Nanobody substitutions against the toxin ParE1/3/4

The target is toxin ParE1/3/4 from Sphaerotilaceae, possibly a single domain of it: MSARQLDWRIQAVESLRVILEHIGEHNLDAAKELFGEICKRLKLVTDFPNLYRASERVEGLREIVVTANYVVPYRITPDAVQVVDIVHARRNWPDPSASALAS

The starting nanobody, numbered sequentially along its chain: QVQLVETGGGLVQAGGSLRLSCVASGGTSSIYEMGWFRQAPGKERDFVAGIYIGINYTYYQDSVKGRFTISRDNAKNTVYLQMNSLKPEDTAVYYCKADSLGSTSSGSSGDVWGRGTLVTVSS

Predicted structure:
Amino acid sequence: MSARQLDWRIQAVESLRVILEHIGEHNLDAAKELFGEICKRLKLVTDFPNLYRASERVEGLREIVVTANYVVPYRITPDAVQVVDIVHARRNWPDPSASALAS
Amino acid sequence: QVQLVETGGGLVQAGGSLRLSCVASGGTSSIYEMGWFRQAPGKERDFVAGIYIGINYTYYQDSVKGRFTISRDNAKNTVYLQMNSLKPEDTAVYYCKADSLGSTSSGSSGDVWGRGTLVTVSS
Repeated sequence: MSARQLDWRIQAVESLRVILEHIGEHNLDAAKELFGEICKRLKLVTDFPNLYRASERVEGLREIVVTANYVVPYRITPDAVQVVDIVHARRNWPDPSASALAS
Repeated sequence: QVQLVETGGGLVQAGGSLRLSCVASGGTSSIYEMGWFRQAPGKERDFVAGIYIGINYTYYQDSVKGRFTISRDNAKNTVYLQMNSLKPEDTAVYYCKADSLGSTSSGSSGDVWGRGTLVTVSS
């Protein structure tokens, strides 16, 4: 009986880095606070993977609402909680227009 | 309970280099962020550099960008501050700080400070 490990997908790392850099350029304390809040909730999920509700947008995922502005979609596997992305709450996610925007 | 010990401070001539180390012990799996702060006599403690551990992202005060590098050795629970091109204005006591997942109550939740290490840069 052991807690799952936390596994960050590359997309989640890149998204969070961009978010924290943008916020931190104007308010370092706010960036640090957001990161801490994300880490606190992710720690809870490693102990209680079903704590947050299932995603209505992507089957097989669950979503953490961190603030009014940010959502953390994650997946549960036998060994891990996988952080799939960090997205702005109002963003159209998953981005169905990624290939369309390339046009 | 997290404890932090800084080492590596000393006297160095302007233009020189020093490497500070901060070894974390106790409850270290809960640490999500570490960083360095400094305090010159009579001044407030100022941020220098930090690292978001889960995503290995480093960030710096503008005055040290390009001269200082923060890094982490995951196996040793150690954070380093490589200080190059040192200037007299870098003279200060340097403190390591760790933010860890702790109490949900208000105030400093899991913040831990080291005792500091003195860096003196002579002109």

All structures and changes in binding here are computed predictions, and none has been confirmed by measurement.

1. Q: Is the E33D/N56D design predicted to gain or lose affinity relative to the starting nanobody? A: It gains predicted affinity. In the binder's CDR1, E33 lies against target K32 and forms a salt bridge with it, and the shorter D33 keeps only the bridge. In CDR2, N56 grazes target R17, while D56 has no steady partner. These contacts do not explain the gain. Both substitutions carry forward.

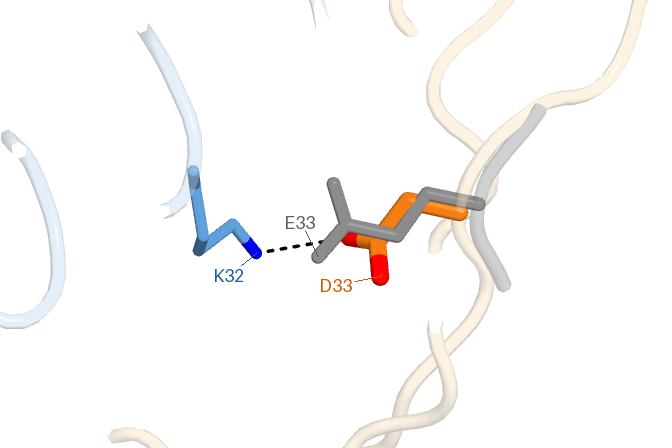
E33D beside target K32, with the old side chain gray, the new one orange and target residues blue. Throughout, dashed lines are the polar contacts of just the one model drawn; a bond that most other predictions lack is treated as absent in the text.

2. Q: Does I53M/Y57N loosen the predicted hold on the target, compared with the best design so far? A: Yes, greatly, and no reliable pose emerges. In CDR2, I53 only brushes target F35, whereas Y57 rests against target R17. Asparagine probably cannot replace a broad ring lying along an arginine, though I53M may also contribute. Neither is kept.

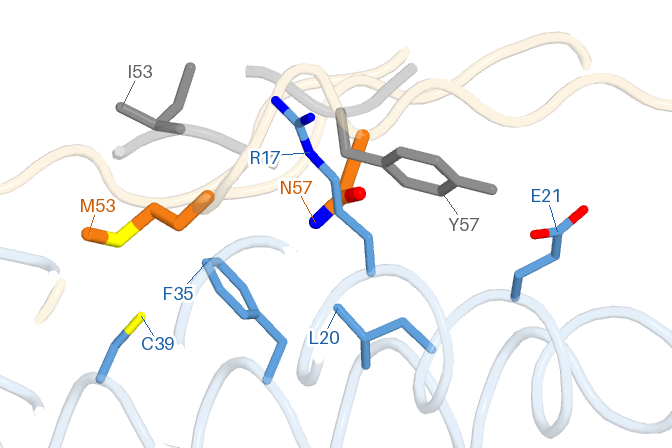
I53M/Y57N overlaid on the earlier pose, near target R17, L20, E21 and F35.

3. Q: With Y52E/I53Y in the binder, is the modelled complex more or less stable? A: Much less stable, with no dependable placement of the binder. Its Y52 normally nestles among target L20, K32 and F35. Glutamate would put a charge on this largely oily surface, and tyrosine adds bulk where I53 hardly meets F35. Either could be costly, and both are dropped.

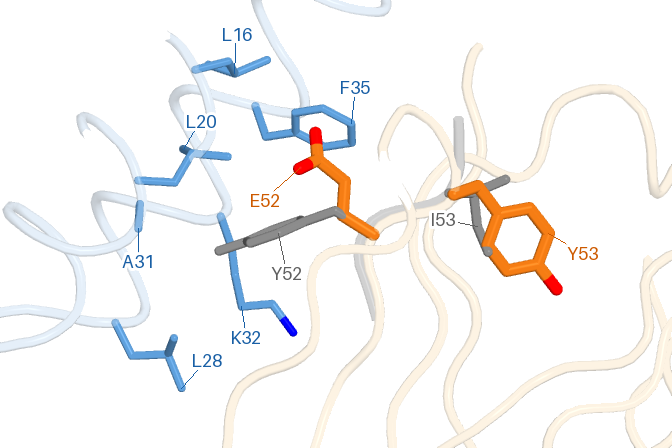
Y52E/I53Y overlaid on the earlier pose, near target L20, K32 and F35.

4. Q: Is the binder expected to hold on more firmly with Y52Q/D99E? A: No, far less firmly, and its pose is uncertain. Glutamine is uncharged but lacks the ring that Y52 sets against target L20, K32 and F35. In CDR3, D99 forms a salt bridge with target K32, which a longer acid may fit less well. The pair is discarded.

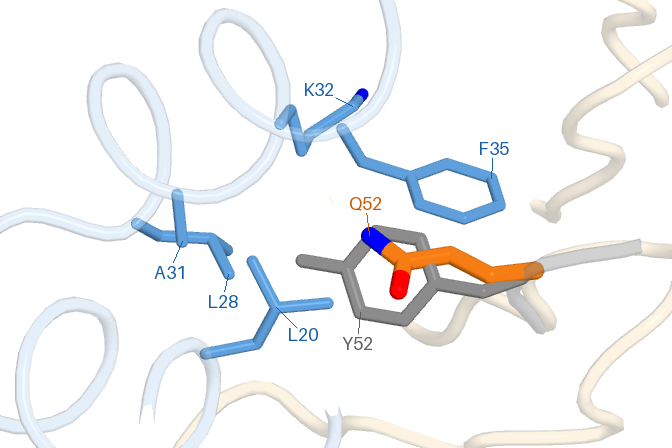
Y52Q among target L20, L28, A31, K32 and F35.

5. Q: Is I55Q/G107S bad news for predicted binding? A: Yes, very bad news, and the binder cannot be placed with confidence. I55 in CDR2 fills a hydrophobic patch of target W8, V13, L16 and F35, while G107 in CDR3 has no lasting contact. A polar amide in that patch is the likelier problem. Neither substitution stays.

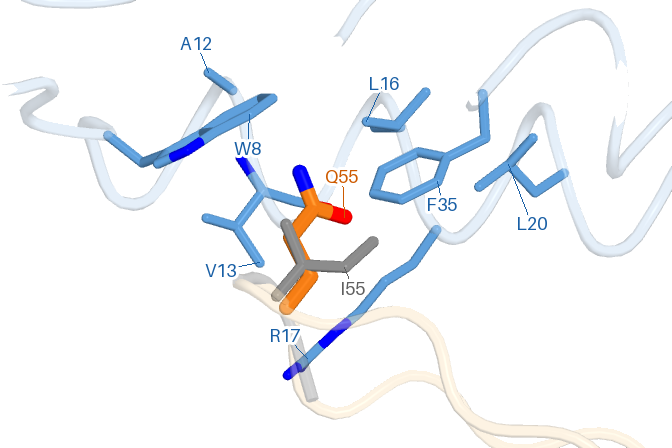
I55Q overlaid on the earlier pose, near target W8, V13, L16 and F35.

6. Q: Does the Y32L/I53M design gain or lose predicted affinity? A: It loses a great deal. The binder's Y32, in CDR1, covers target F35, G36 and C39, but leucine misses G36. M53 skims target F35 just as I53 does. A flat ring may suit the helix surface exposed by glycine, although the two substitutions cannot be separated here. Both are set aside.

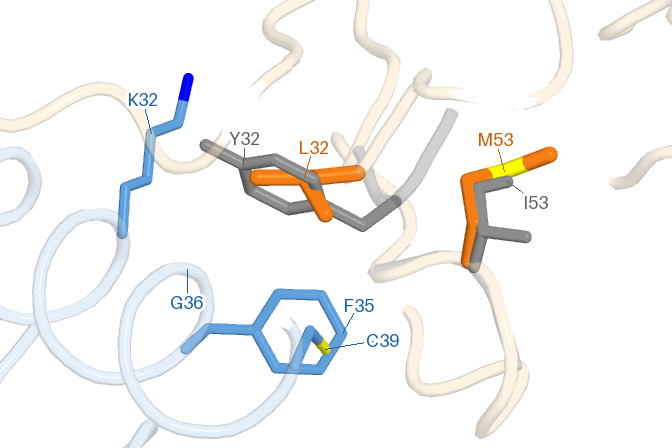
Y32L/I53M near target K32, F35, G36 and C39.

7. Q: Does D33Q/D99Y weaken the binder's computed grip? A: Yes, severely, leaving no trustworthy pose. The binder's D33 and D99 both form salt bridges with target K32, and neither glutamine nor tyrosine carries their negative charge. Leaving that lysine without its acidic partners plausibly explains the loss. The aspartates remain.

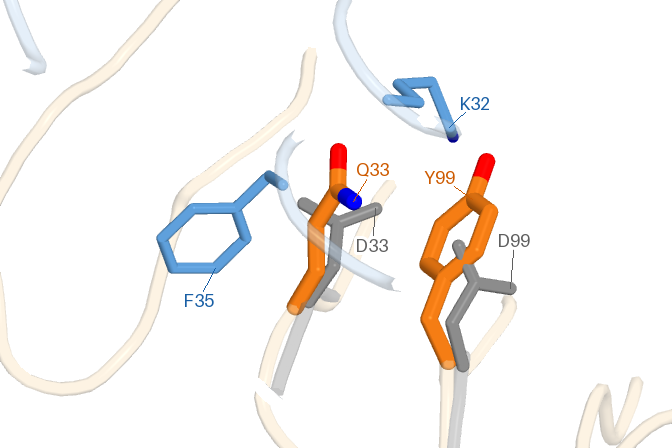
D33Q/D99Y overlaid on the earlier pose, near target K32 and F35.

8. Q: Does Y32V/G54I make the predicted complex more or less stable? A: Far less stable, with no settled binding position. Valine is probably too short to cover target F35, G36 and C39 as the binder's Y32 does. In CDR2, G54 just reaches target W8, and a bulky, branched isoleucine could crowd it or strain the loop. Neither is adopted.

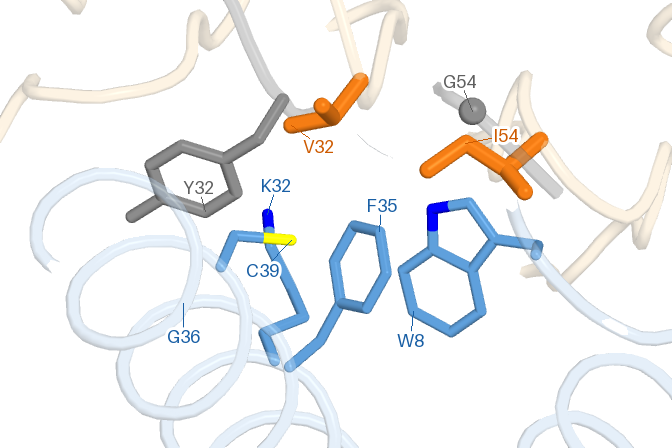
Y32V/G54I near target W8, F35, G36 and C39.

9. Q: With Y52L/Y57A, does the modelled binder hold on more firmly? A: No, less firmly, and the pose shifts. Binder residue 52 leaves target L20, K32 and F35 for W8, V13 and L16, and residue 57 moves from target R17 to W8. In CDR3, L101 loses target K43. The two tyrosines together seem to hold the binder in register, and both are retained.

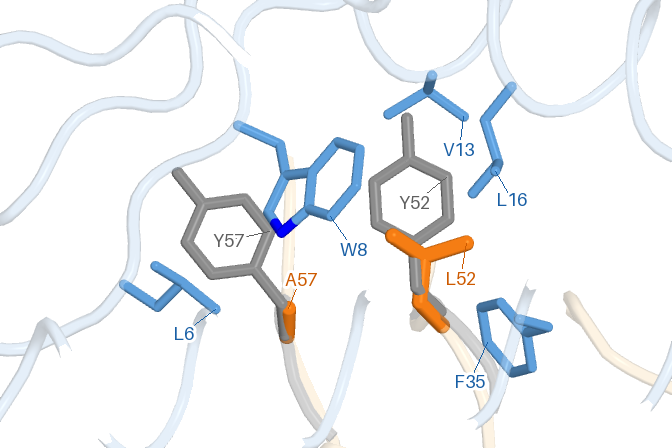
Y52L/Y57A, with the old binder overlaid on the new pose, near target W8, V13 and L16.

10. Q: Is Y32L/D99E bad news for computed affinity? A: Yes, the predicted loss is large. The binder's E99 preserves the salt bridge with target K32, while L32 again touches target F35 and C39 but not G36. A second large loss with Y32L points toward the missing tyrosine, without clearing its companions. This pair is not kept.

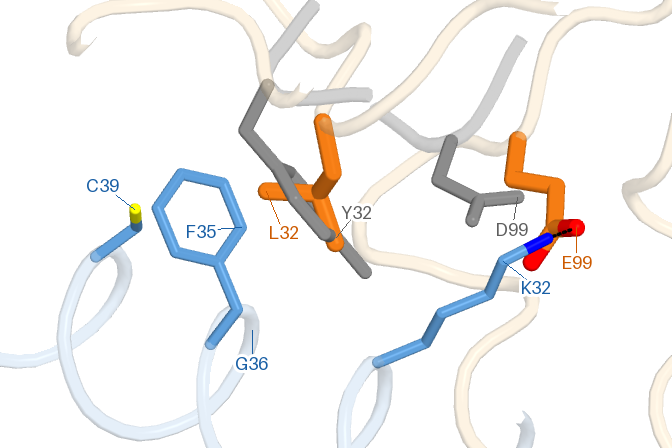
Y32L/D99E near target K32, F35, G36 and C39.

11. Q: Does the I53V/G107S design gain or lose modelled affinity? A: Neither, as it comes out about the same. The binder's V53 meets target F35 as lightly as I53, and residue 107 still has no steady partner. G107S thus appears tolerated, which strengthens the case against I55Q in design 5. The best design so far is unchanged.

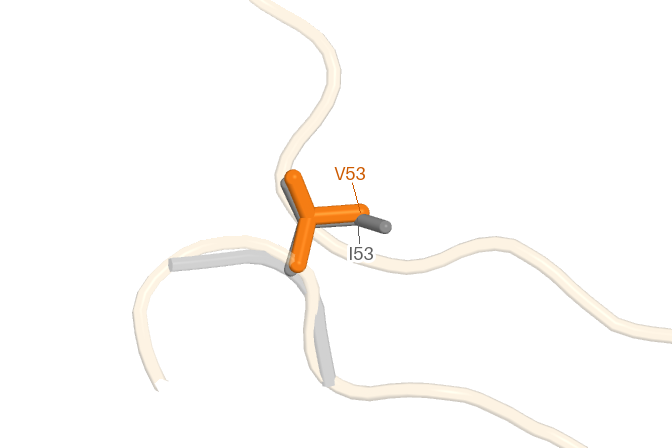
I53V, with no target residue near enough to be drawn.

12. Q: Does G54A/S100V reduce the predicted hold? A: No, the hold becomes firmer. The binder's A54 sits against target W8, which glycine only grazes, and neighboring I55 gains contact with target R17. Residue 100 in CDR3 has no steady contact as serine or valine. A methyl group may fill a gap too small for the isoleucine of design 8, but V100 could help indirectly. Both carry forward.

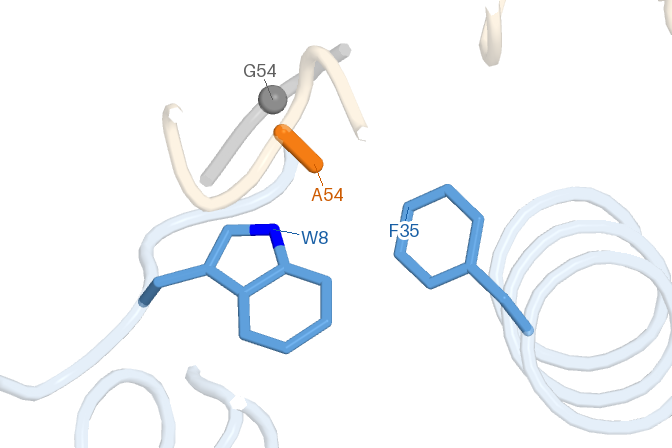
G54A beside target W8 and F35.

13. Q: With I55V/D56G added, is the computed complex more or less stable? A: Much less stable. The binder's I55 touches target W8, V13, L16, R17 and F35 and makes a backbone hydrogen bond to R17, whereas valine retains only V13 and L16. G56 loses the slight contact D56 now has with target R17. A shorter side chain, a more flexible loop or both may be responsible. Neither is kept.

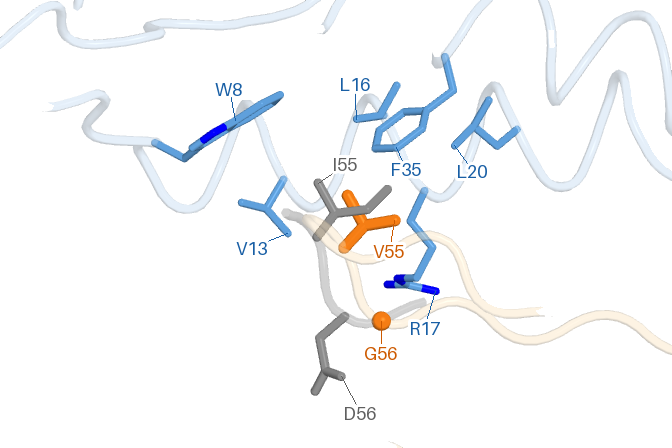
I55V/D56G near target W8, V13, L16, R17 and F35.

14. Q: Should Y32F/D56G give a firmer hold, according to the prediction? A: No, a far weaker one. The binder's F32 still covers target F35, G36 and C39, but G56 has no steady contact and I55 stops resting against target R17. D56G appears in both this design and the previous one, suggesting that glycine unsettles CDR2, though the missing tyrosine hydroxyl may also matter. Both are dropped.

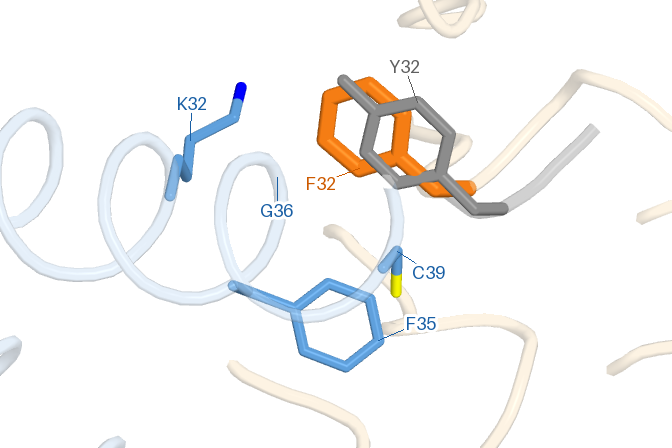
Y32F near target K32, F35, G36 and C39.

15. Q: Is I55H/Y57R bad news for modelled binding? A: Yes, very bad news, and no credible pose is found. Histidine brings a polar ring to the patch around target W8, V13 and L16 that I55 fills. Arginine puts a positive charge where the binder's Y57 lies against target R17, inviting repulsion. Either could explain the result, and neither stays.

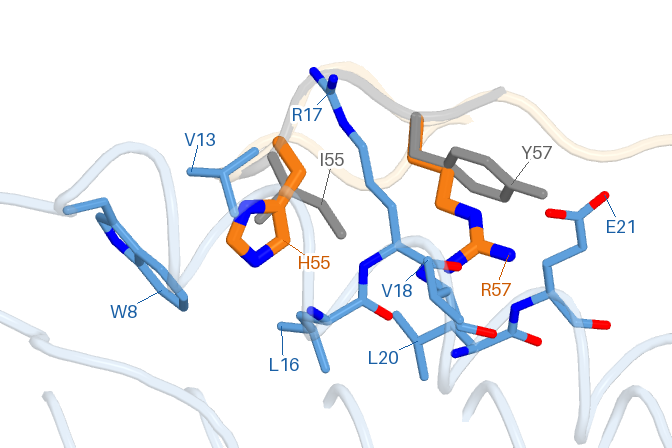
I55H/Y57R overlaid on the earlier pose, near target W8, V13, L16, R17 and E21.

16. Q: Does the Y52E/D56S design gain or lose expected affinity? A: It loses heavily, and its placement is unreliable. As in design 3, glutamate replaces the binder's ring among target L20, K32 and F35. D56 has only a glancing contact with target R17, so Y52E is the stronger suspect. The pair is discarded.

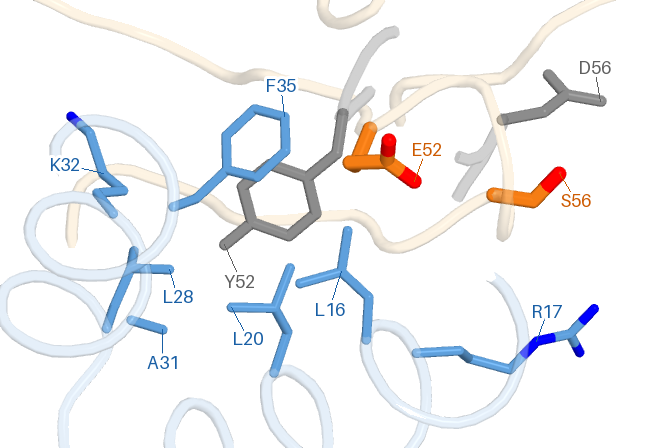
Y52E/D56S near target R17, L20, K32 and F35.

17. Q: Does D56Y/L101I loosen the modelled hold? A: No, it tightens it. The binder's Y56 touches target R17 as faintly as D56 does. In CDR3, L101 lies against target C39, K40 and K43, and isoleucine keeps C39 and K43 but gives up K40. The contacts offer no explanation for the gain. Both substitutions carry forward.

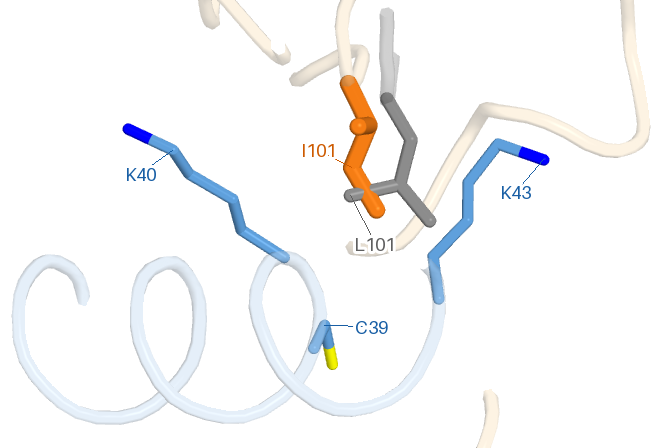
L101I beside target C39, K40 and K43.

18. Q: Does Y52R/Y59F leave the predicted complex more or less stable? A: Far less stable, and in a different pose. Binder residue 52 leaves target L20, K32 and F35 and merely grazes Q11. In CDR2, Y59 rests on target L28 and hydrogen-bonds to K32, while F59 ends up against target I10 and E14. Arginine may repel K32, and phenylalanine lacks the hydroxyl for that bond. Neither is adopted.

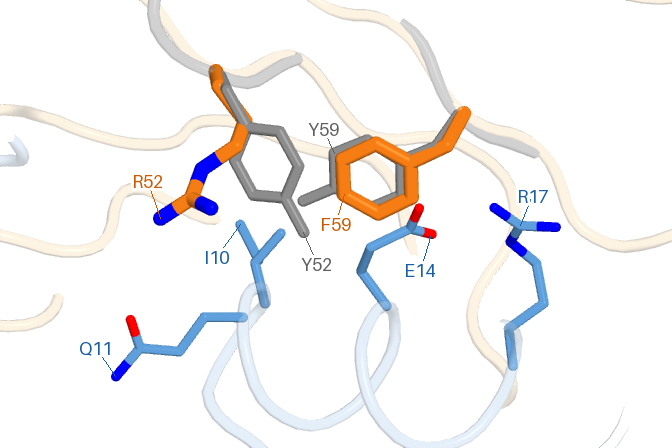
Y52R/Y59F, with the old binder overlaid on the new pose, near target I10, Q11 and E14.

The best design overall is design 17, which differs from the start by E33D/G54A/N56Y/S100V/L101I. Its interface is modelled with confidence, and it is predicted to bind far better than the starting nanobody.

Its sequence: QVQLVETGGGLVQAGGSLRLSCVASGGTSSIYDMGWFRQAPGKERDFVAGIYIAIYYTYYQDSVKGRFTISRDNAKNTVYLQMNSLKPEDTAVYYCKADVIGSTSSGSSGDVWGRGTLVTVSS

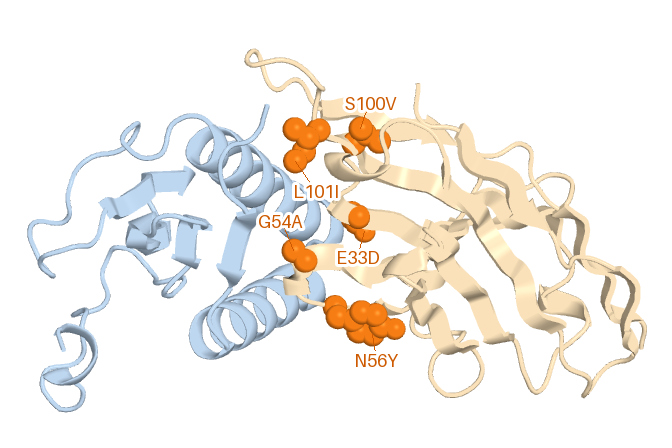
The final complex, with the target pale blue, the binder pale orange and side chains that differ from the start as orange spheres.

Against this target, the predictions favor a close hydrophobic fit from CDR2. The binder's I55 covers target W8, V13, L16, R17 and F35, with small A54 also against W8. Binder tyrosines carry much of the rest: Y52 on L20, K32 and F35, Y32 on F35, G36 and C39, and Y57 on R17 and E21. At the edges, the binder's framework F47 meets target L28, and its I101 meets C39 and K43.

The predictions also favor acidic partners for target K32, supplied by the binder's D33 and D99, along with a hydrogen bond from Y59. The binder's K97 places a like charge nearby, and no design tests its replacement.

They disfavor replacing the tyrosines at binder positions 32, 52 and 57, putting a shorter or polar residue at 55, using glycine at 56, or removing both acids beside target K32. Positions 56 and 100, which make little direct contact, offer some room for change. Because all substitutions come in pairs, these preferences for individual positions remain inferences.